Mutating an antibody Fv against a resolvase/invertase-type recombinase domain

The starting design is an antibody Fv set against a Streptomycetaceae protein containing a resolvase/invertase-type recombinase catalytic domain. All structures and binding outcomes here are computed predictions, and none comes from an assay.

Target sequence: MNHKTSVAYGYMRVFCDVTSQQVLAMEARIHRFAQVERLQLVSIYNEFVNGDQSVFNDLVTEVKRASAEVVIVPSLRHFSRNGLLQSLMLSRLEDAAGVEVLTLKEDGADREVPQ

Starting design: VH: EVKLDETGGGLVQPGRPMKLSCVASGFDFNNYRMNWVRQSPEKGLEWVAQIFGLDGEVETYYSDSVKGRFTISRDDSKSSVYLQMNNLRAEDMGIYYCTSQTYLSTYWGQGTLVTVSA VL: DVVMTQTPLSLPVSLGDQASISCRSSQSLLHSNGNRRLHWYLQKPGQSPKLLIYKVSNRFSGVPDRFSGSGSGTDFTLKISRVEAEDLGVYFCSQHLQSSSTFGGGTKLEIK

Folding the sequences together gives this model.
Amino acid sequence: MNHKTSVAYGYMRVFCDVTSQQVLAMEARIHRFAQVERLQLVSIYNEFVNGDQSVFNDLVTEVKRASAEVVIVPSLRHFSRNGLLQSLMLSRLEDAAGVEVLTLKEDGADREVPQ
Amino acid sequence: EVKLDETGGGLVQPGRPMKLSCVASGFDFNNYRMNWVRQSPEKGLEWVAQIFGLDGEVETYYSDSVKGRFTISRDDSKSSVYLQMNNLRAEDMGIYYCTSQTYLSTYWGQGTLVTVSA
Amino acid sequence: DVVMTQTPLSLPVSLGDQASISCRSSQSLLHSNGNRRLHWYLQKPGQSPKLLIYKVSNRFSGVPDRFSGSGSGTDFTLKISRVEAEDLGVYFCSQHLQSSSTFGGGTKLEIK
């Protein structure tokens, strides 16, 4: 039993101007990210209501119940654009639920220049 | 069965360029998180650069000591990662390792020696 | 910046001894954006580093159970219950963020 697969969940906020195709594309990116990182992705939680955290609260409950190790988000702005609230939501996952938050896009990244 | 094979090291004068290559096999290379890490007696192990691609979107990251001088790149059709090193300095000398990183693990190549000598 | 400090720098042992290596981080690994990804690597003479323990206490595939890792926050320990000849080399701890890594200075495990 020395092989462990880290259990992961996804979370993304669906902003009001996002199409169904864009949601599916982002979910596919989360799935591919999990494959690259060798994580077992159980489910992706989508928050549809602007400013609401009800789905995020459900996620926190589920990751505690499942003893999940990872939550994948597209970027930290999917928690909130407010820096203080973003930090509090991150703390609820990392400190209170004991999960690590991974992002598809990190701040400070240099993009490869085409050509 | 993961294998990472570095090549391209050697002797180079300060201020000159050098390009390292790393060929990966034994895993699905596409979208993997790949790094260069160097080792010297003075500084020990030091992370240099990372390249990560997802959905055709490629992101690169550099340590401050090499930013602006080094460029990491990849060619997915050849399962290869490269490190273009420009304006080499004495502090850049060391063994350069290519690594493949996941959340659970890091695999290392055998390294290629870069010597910077006047 | 997170600094990883290992002690001791050199650890002479006899075969069959227990060995204990310490790694201390300058900042808690519990509350950072990074994680709990404190790993241990072994670099045998003439070889590249190889992953030994990931995420503080998990043995990587093929690593014997005489190796164990523990710790939390800023203080981490690698223990070898009975040192064998194949265990000799330099041990590194590392802290891994998503896009970067910081390594300890190493501890050389060597025969007295």

Numbering runs sequentially along each chain. The heavy chain lies along a target helix, with heavy-chain Phe52 and Leu54 against target Phe33. Salt bridges join heavy-chain Asp55 to target Arg29 and Arg32, and heavy-chain Arg33 to target Glu37. From CDR-H3, heavy-chain Tyr103 reaches target Leu39, Val70, Glu100 and Leu102. Light-chain Arg37 and Lys55 pair with target Glu100 and Glu69, respectively. Each candidate is made from and compared with the reference, the best design so far.

1. Heavy-chain S105F with light-chain G34N and H96R is predicted to stabilize the complex. In CDR-H3, Ser105 has no lasting target contact, whereas Phe105 rests against target Arg38, and an aromatic face suits arginine's long, flat-ended side chain. Light-chain Gly34 grazes target Glu100, but neither new light-chain residue holds a contact. The pose also moves, so no single mutation can take the credit. This candidate becomes the reference.

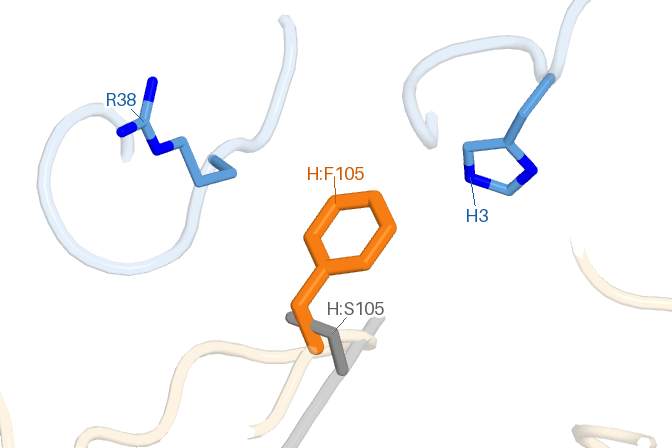
Heavy-chain S105F near target His3 and Arg38, with the old side chain gray, the new one orange and target residues blue. The close-ups each come from a single predicted structure, whose polar contacts are dashed; the description keeps to bonds found in a majority of the models.

2. With heavy-chain R33Y, the candidate ranks far lower. Arg33, in CDR-H1, forms a salt bridge with target Glu37, and the mutant cannot be placed reliably on the target. Tyrosine lacks the charge and puts a rigid ring where a flexible chain was, and either difference may matter. Arg33 stays.

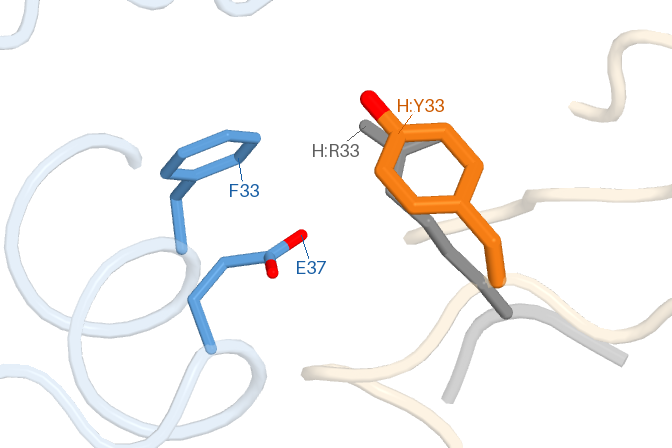
Heavy-chain R33Y overlaid on the reference pose, with target Phe33 and Glu37.

3. Heavy-chain F52Y is expected to give a weaker binder. Phe52, in CDR-H2, lies against target Phe33, while Tyr52 only brushes target Leu104. The pose shifts, and heavy-chain Asn31 loses target Val36. The added hydroxyl plausibly disturbs the fit between the nonpolar rings, and the mutation is dropped.

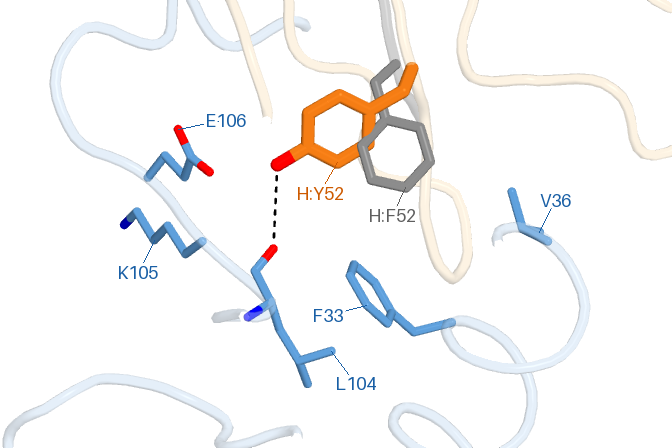
Heavy-chain F52Y among target Phe33, Val36, Leu104, Lys105 and Glu106.

4. Light-chain S32Q leaves the ranking about level. In CDR-L1, Ser32 skims target Asp95, and the longer glutamine skims target Ser87, Leu90 and Glu94 instead. Elsewhere, heavy-chain Thr60 gains a hydrogen bond to the backbone of target Asp110, and light-chain Arg37 settles against target Glu100. These additions bring no clear benefit, so the reference stands.

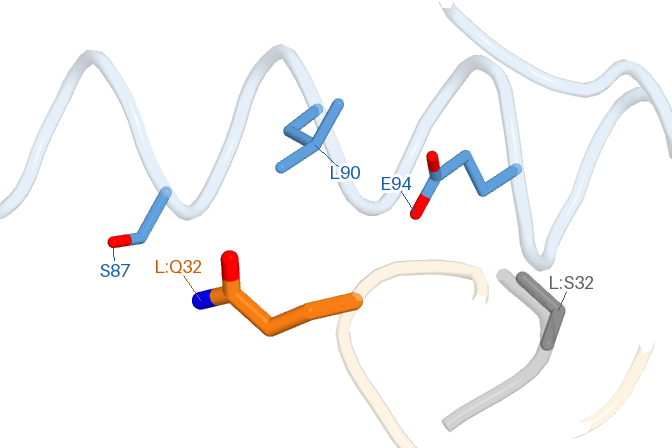
Light-chain S32Q beside target Ser87, Leu90 and Glu94, with the old binder overlaid on the new pose.

5. Heavy-chain Y103N with light-chain S32K and Y54W is predicted to destabilize the complex severely. In the reference, Tyr103 nestles among target Ser6, Leu39, Val70, Glu100 and Leu102, and hydrogen-bonds to Glu37 and Glu100. Asparagine is too small to fill that largely nonpolar site. Light-chain Ser32 is marginal and framework Tyr54 has no stable contact, so losing Tyr103 is the likeliest cause, though it is not tested alone. No dependable pose emerges, and nothing is kept.

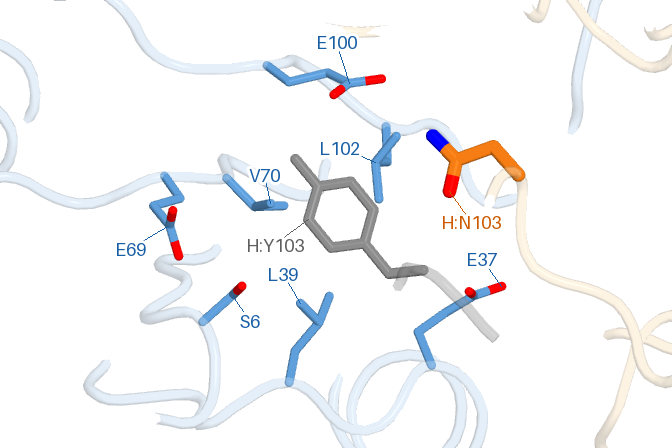
Heavy-chain Y103N overlaid on the reference pose, with target Ser6, Glu37, Leu39, Glu69, Val70, Glu100 and Leu102.

6. Combining heavy-chain F52Y and L54F with light-chain S32Q gives a candidate that ranks about the same. Tyr52 again makes only faint contact, but Phe54 keeps leucine's contacts with target Arg32 and Phe33 and adds Leu104, perhaps compensating. Light-chain Gln32 grazes target Glu94, and light-chain Phe60 and Ser61 meet target His3. The salt bridge from heavy-chain Arg33 disappears, which suggests that its loss alone does not explain candidate 2. The reference is unchanged.

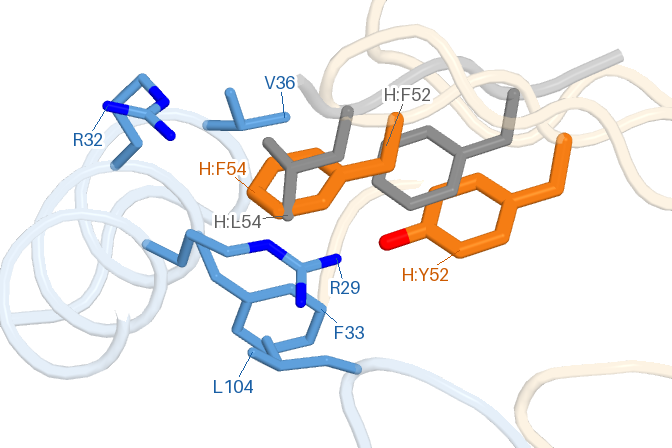
Heavy-chain L54F and F52Y with target Arg29, Arg32, Phe33, Val36 and Leu104.

7. Predicted stability hardly changes with heavy-chain L54F plus light-chain F60L and S101Q. Phe54 again extends the contact from target Arg32 and Phe33 to Leu104, so this site seems to have room for a ring. Neither light-chain position engages the target before or after, although light-chain Tyr54 now meets target Lys4. None of these mutations is carried forward.

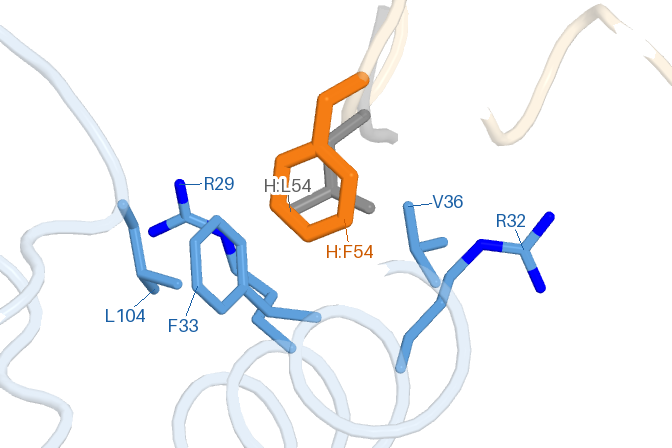
Heavy-chain L54F against target Arg29, Arg32, Phe33, Val36 and Leu104.

8. A much weaker binder is expected from heavy-chain D55Q and E57D with light-chain S32F. Asp55, in CDR-H2, bridges to target Arg29 and Arg32, and neutral glutamine cannot form such ion pairs. Heavy-chain Glu57 only brushes target Arg29 in the reference, as light-chain Ser32 does target Asp95. The lost charge is thus the leading suspect. The candidate has no reliable pose and is set aside.

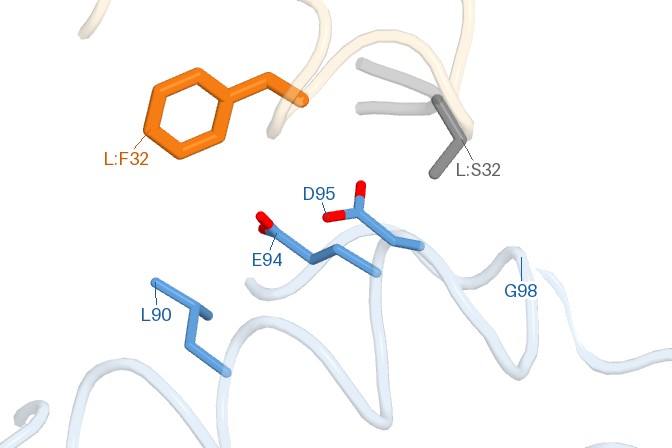
Light-chain S32F overlaid on the reference pose, with target Leu90, Glu94, Asp95 and Gly98.

9. Heavy-chain E57D with light-chain H31N and Q98K ranks much lower. Gln98, in CDR-L3, lies against target Leu102 and Glu106 and hydrogen-bonds to the backbone of Thr103. Lysine can donate a hydrogen bond but cannot accept one, and its charge may sit poorly beside leucine. The other mutations replace only glancing contacts, yet with no trustworthy pose the cause stays uncertain. The reference holds.

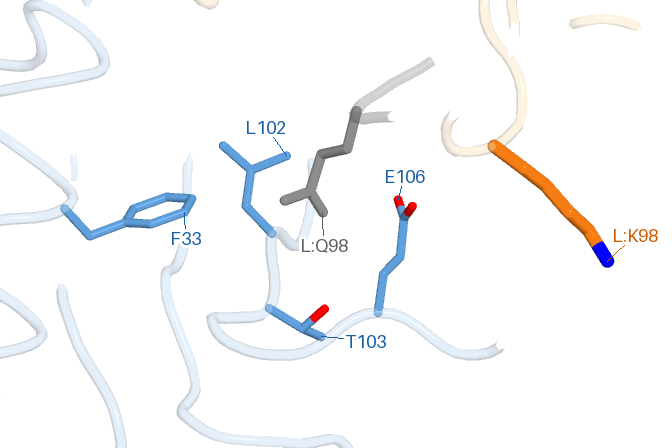
Light-chain Q98K overlaid on the reference pose, with target Phe33, Leu102, Thr103 and Glu106.

10. Together, heavy-chain L54V and light-chain K55E and S99N are predicted to destabilize the complex greatly. Valine has less reach than leucine toward target Arg32 and Phe33. K55E, in CDR-L2, replaces the salt-bridge partner of target Glu69 with a like charge, and S99N alters the side chain that hydrogen-bonds to target Glu106. Any of these could contribute. The pose is unresolved, and all are discarded.

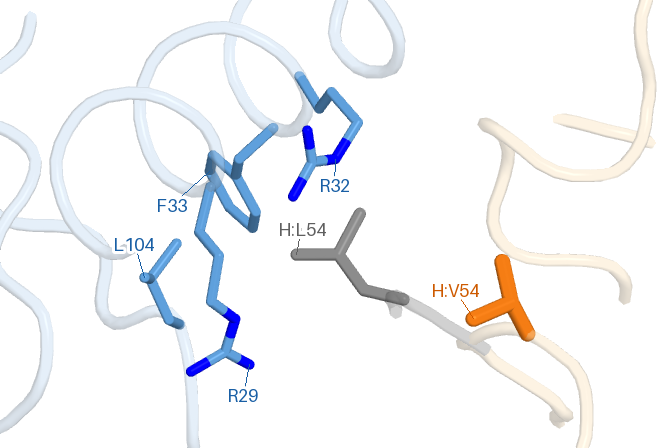
Heavy-chain L54V overlaid on the reference pose, with target Arg29, Arg32, Phe33 and Leu104.

11. Heavy-chain D55N alone makes the candidate rank far lower. Asparagine nearly matches aspartate in shape but cannot keep the salt bridges to target Arg29 and Arg32, and no convincing pose is found. So small a change points to the negative charge as what this position needs, consistent with candidate 8. Asp55 is retained.

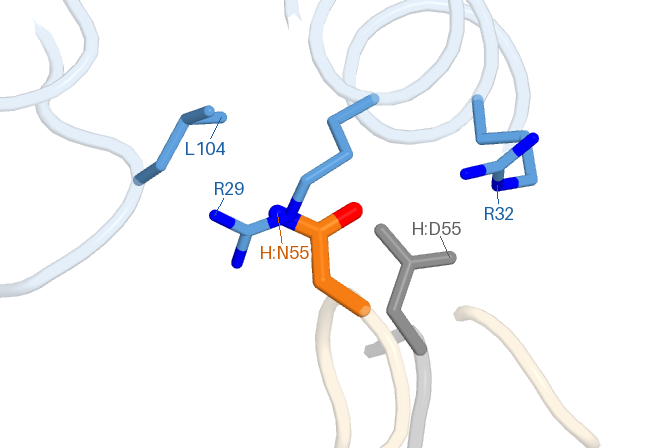
Heavy-chain D55N overlaid on the reference pose, with target Arg29, Arg32 and Leu104.

12. Light-chain F60L is expected to yield a stronger binder. In CDR-L2, Phe60 has no persistent contact, and Leu60 merely grazes target Asn2. Elsewhere, heavy-chain Phe105 and light-chain Tyr54 gain contact with target Lys4, and light-chain Arg37 with target Glu100, while heavy-chain Asn31 leaves target Val36. The smaller residue may let the target's N-terminus settle closer, although the same mutation brings no net gain alongside the others in candidate 7. This is the new reference.

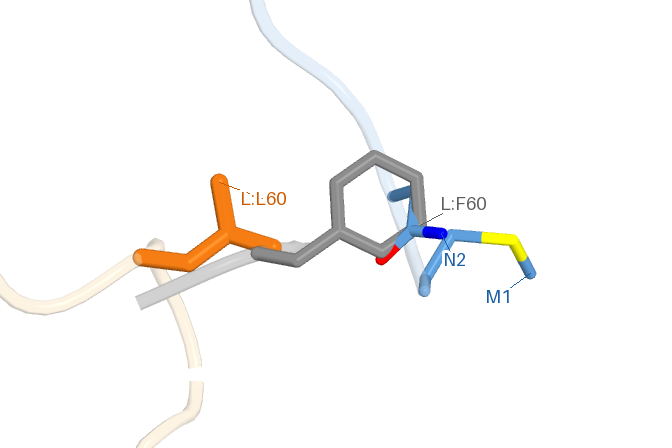
Light-chain F60L beside target Met1 and Asn2.

13. Heavy-chain Y32L, D55R and F105L are together predicted to destabilize the complex sharply. Arg55 would face target Arg29 and Arg32 with a like charge. The leucines remove rings that lie against the target, Tyr32 at Val36 and Phe105 at Asn2 and Lys4. Given candidate 11, the change at position 55 could suffice, so the leucines cannot be judged. No secure pose results, and the reference remains.

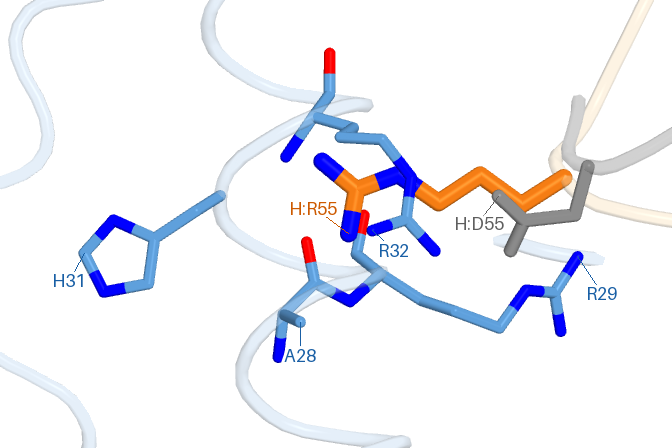
Heavy-chain D55R overlaid on the reference pose, with target Ala28, Arg29, His31 and Arg32.

14. With heavy-chain G53S and light-chain H31R and S32Q, the candidate ranks higher. Heavy-chain Ser53 brushes target Val36, where glycine has no steady contact. Light-chain Arg31, like the histidine before it, skims target Glu94, and light-chain Gln32 newly skims target Leu90, Glu94 and Asp95. A positive charge may suit this acidic helix, but such faint contacts do not account for the gain, and S32Q alone is neutral in candidate 4. All three enter the reference.

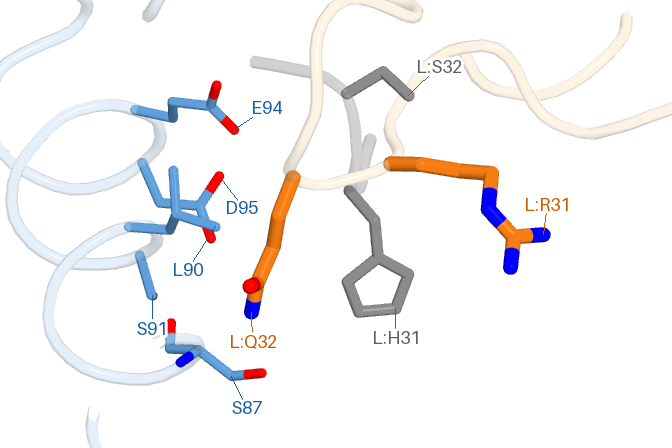
Light-chain S32Q and H31R with target Ser87, Leu90, Ser91, Glu94 and Asp95.

15. Heavy-chain L54F and Q101R with light-chain L97G are expected to make a far weaker binder. L54F is tolerated in candidates 6 and 7, so suspicion falls on its companions. Arg101 puts bulk and charge in CDR-H3 where glutamine grazes target Val36. Leu97 has no regular target contact, but glycine may loosen CDR-L3. No reliable pose is available to test either idea, and the candidate is dropped.

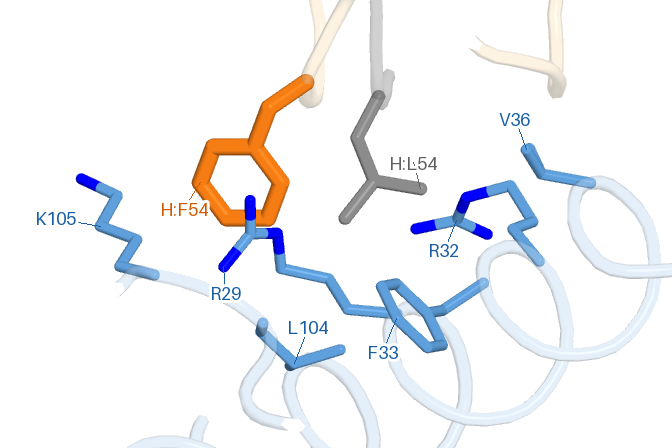
Heavy-chain L54F overlaid on the reference pose, with target Arg29, Arg32, Phe33, Val36, Leu104 and Lys105.

The best design is candidate 14, carrying heavy-chain G53S and S105F and light-chain H31R, S32Q, G34N, F60L and H96R. It ranks far higher than the start, and its predicted interface is moderately confident.

Final design: VH: EVKLDETGGGLVQPGRPMKLSCVASGFDFNNYRMNWVRQSPEKGLEWVAQIFSLDGEVETYYSDSVKGRFTISRDDSKSSVYLQMNNLRAEDMGIYYCTSQTYLFTYWGQGTLVTVSA VL: DVVMTQTPLSLPVSLGDQASISCRSSQSLLRQNNNRRLHWYLQKPGQSPKLLIYKVSNRLSGVPDRFSGSGSGTDFTLKISRVEAEDLGVYFCSQRLQSSSTFGGGTKLEIK

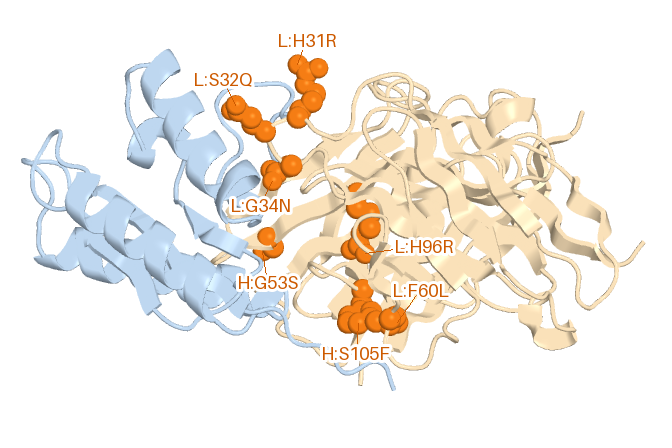
The final complex, with the target pale blue, the binder pale orange and side chains that differ from the start as orange spheres.

For this target, the predictions favor matched charges around nonpolar contacts. The clearest preferences are in the heavy chain: aspartate at 55 facing the target's Arg29 and Arg32 patch, arginine at 33 near target Glu37, and phenylalanine at 52 against target Phe33. Heavy-chain position 54 accepts leucine or, in some combinations, phenylalanine.

With less direct support, the predictions favor heavy-chain Tyr103 in the site lined by target Leu39, Val70 and Leu102, and heavy-chain Phe105 near the target's N-terminus. The light chain keeps positive residues at 37 and 55 for target Glu100 and Glu69, and Gln98 and Ser99 for hydrogen bonds to target Thr103 and Glu106. The predicted gains come from mutating positions with little prior contact, such as light-chain 60. The changes to avoid are neutralizing or reversing heavy-chain Asp55, putting tyrosine at heavy-chain 33 or by itself at 52, and probably shrinking heavy-chain Tyr103 or reversing light-chain Lys55.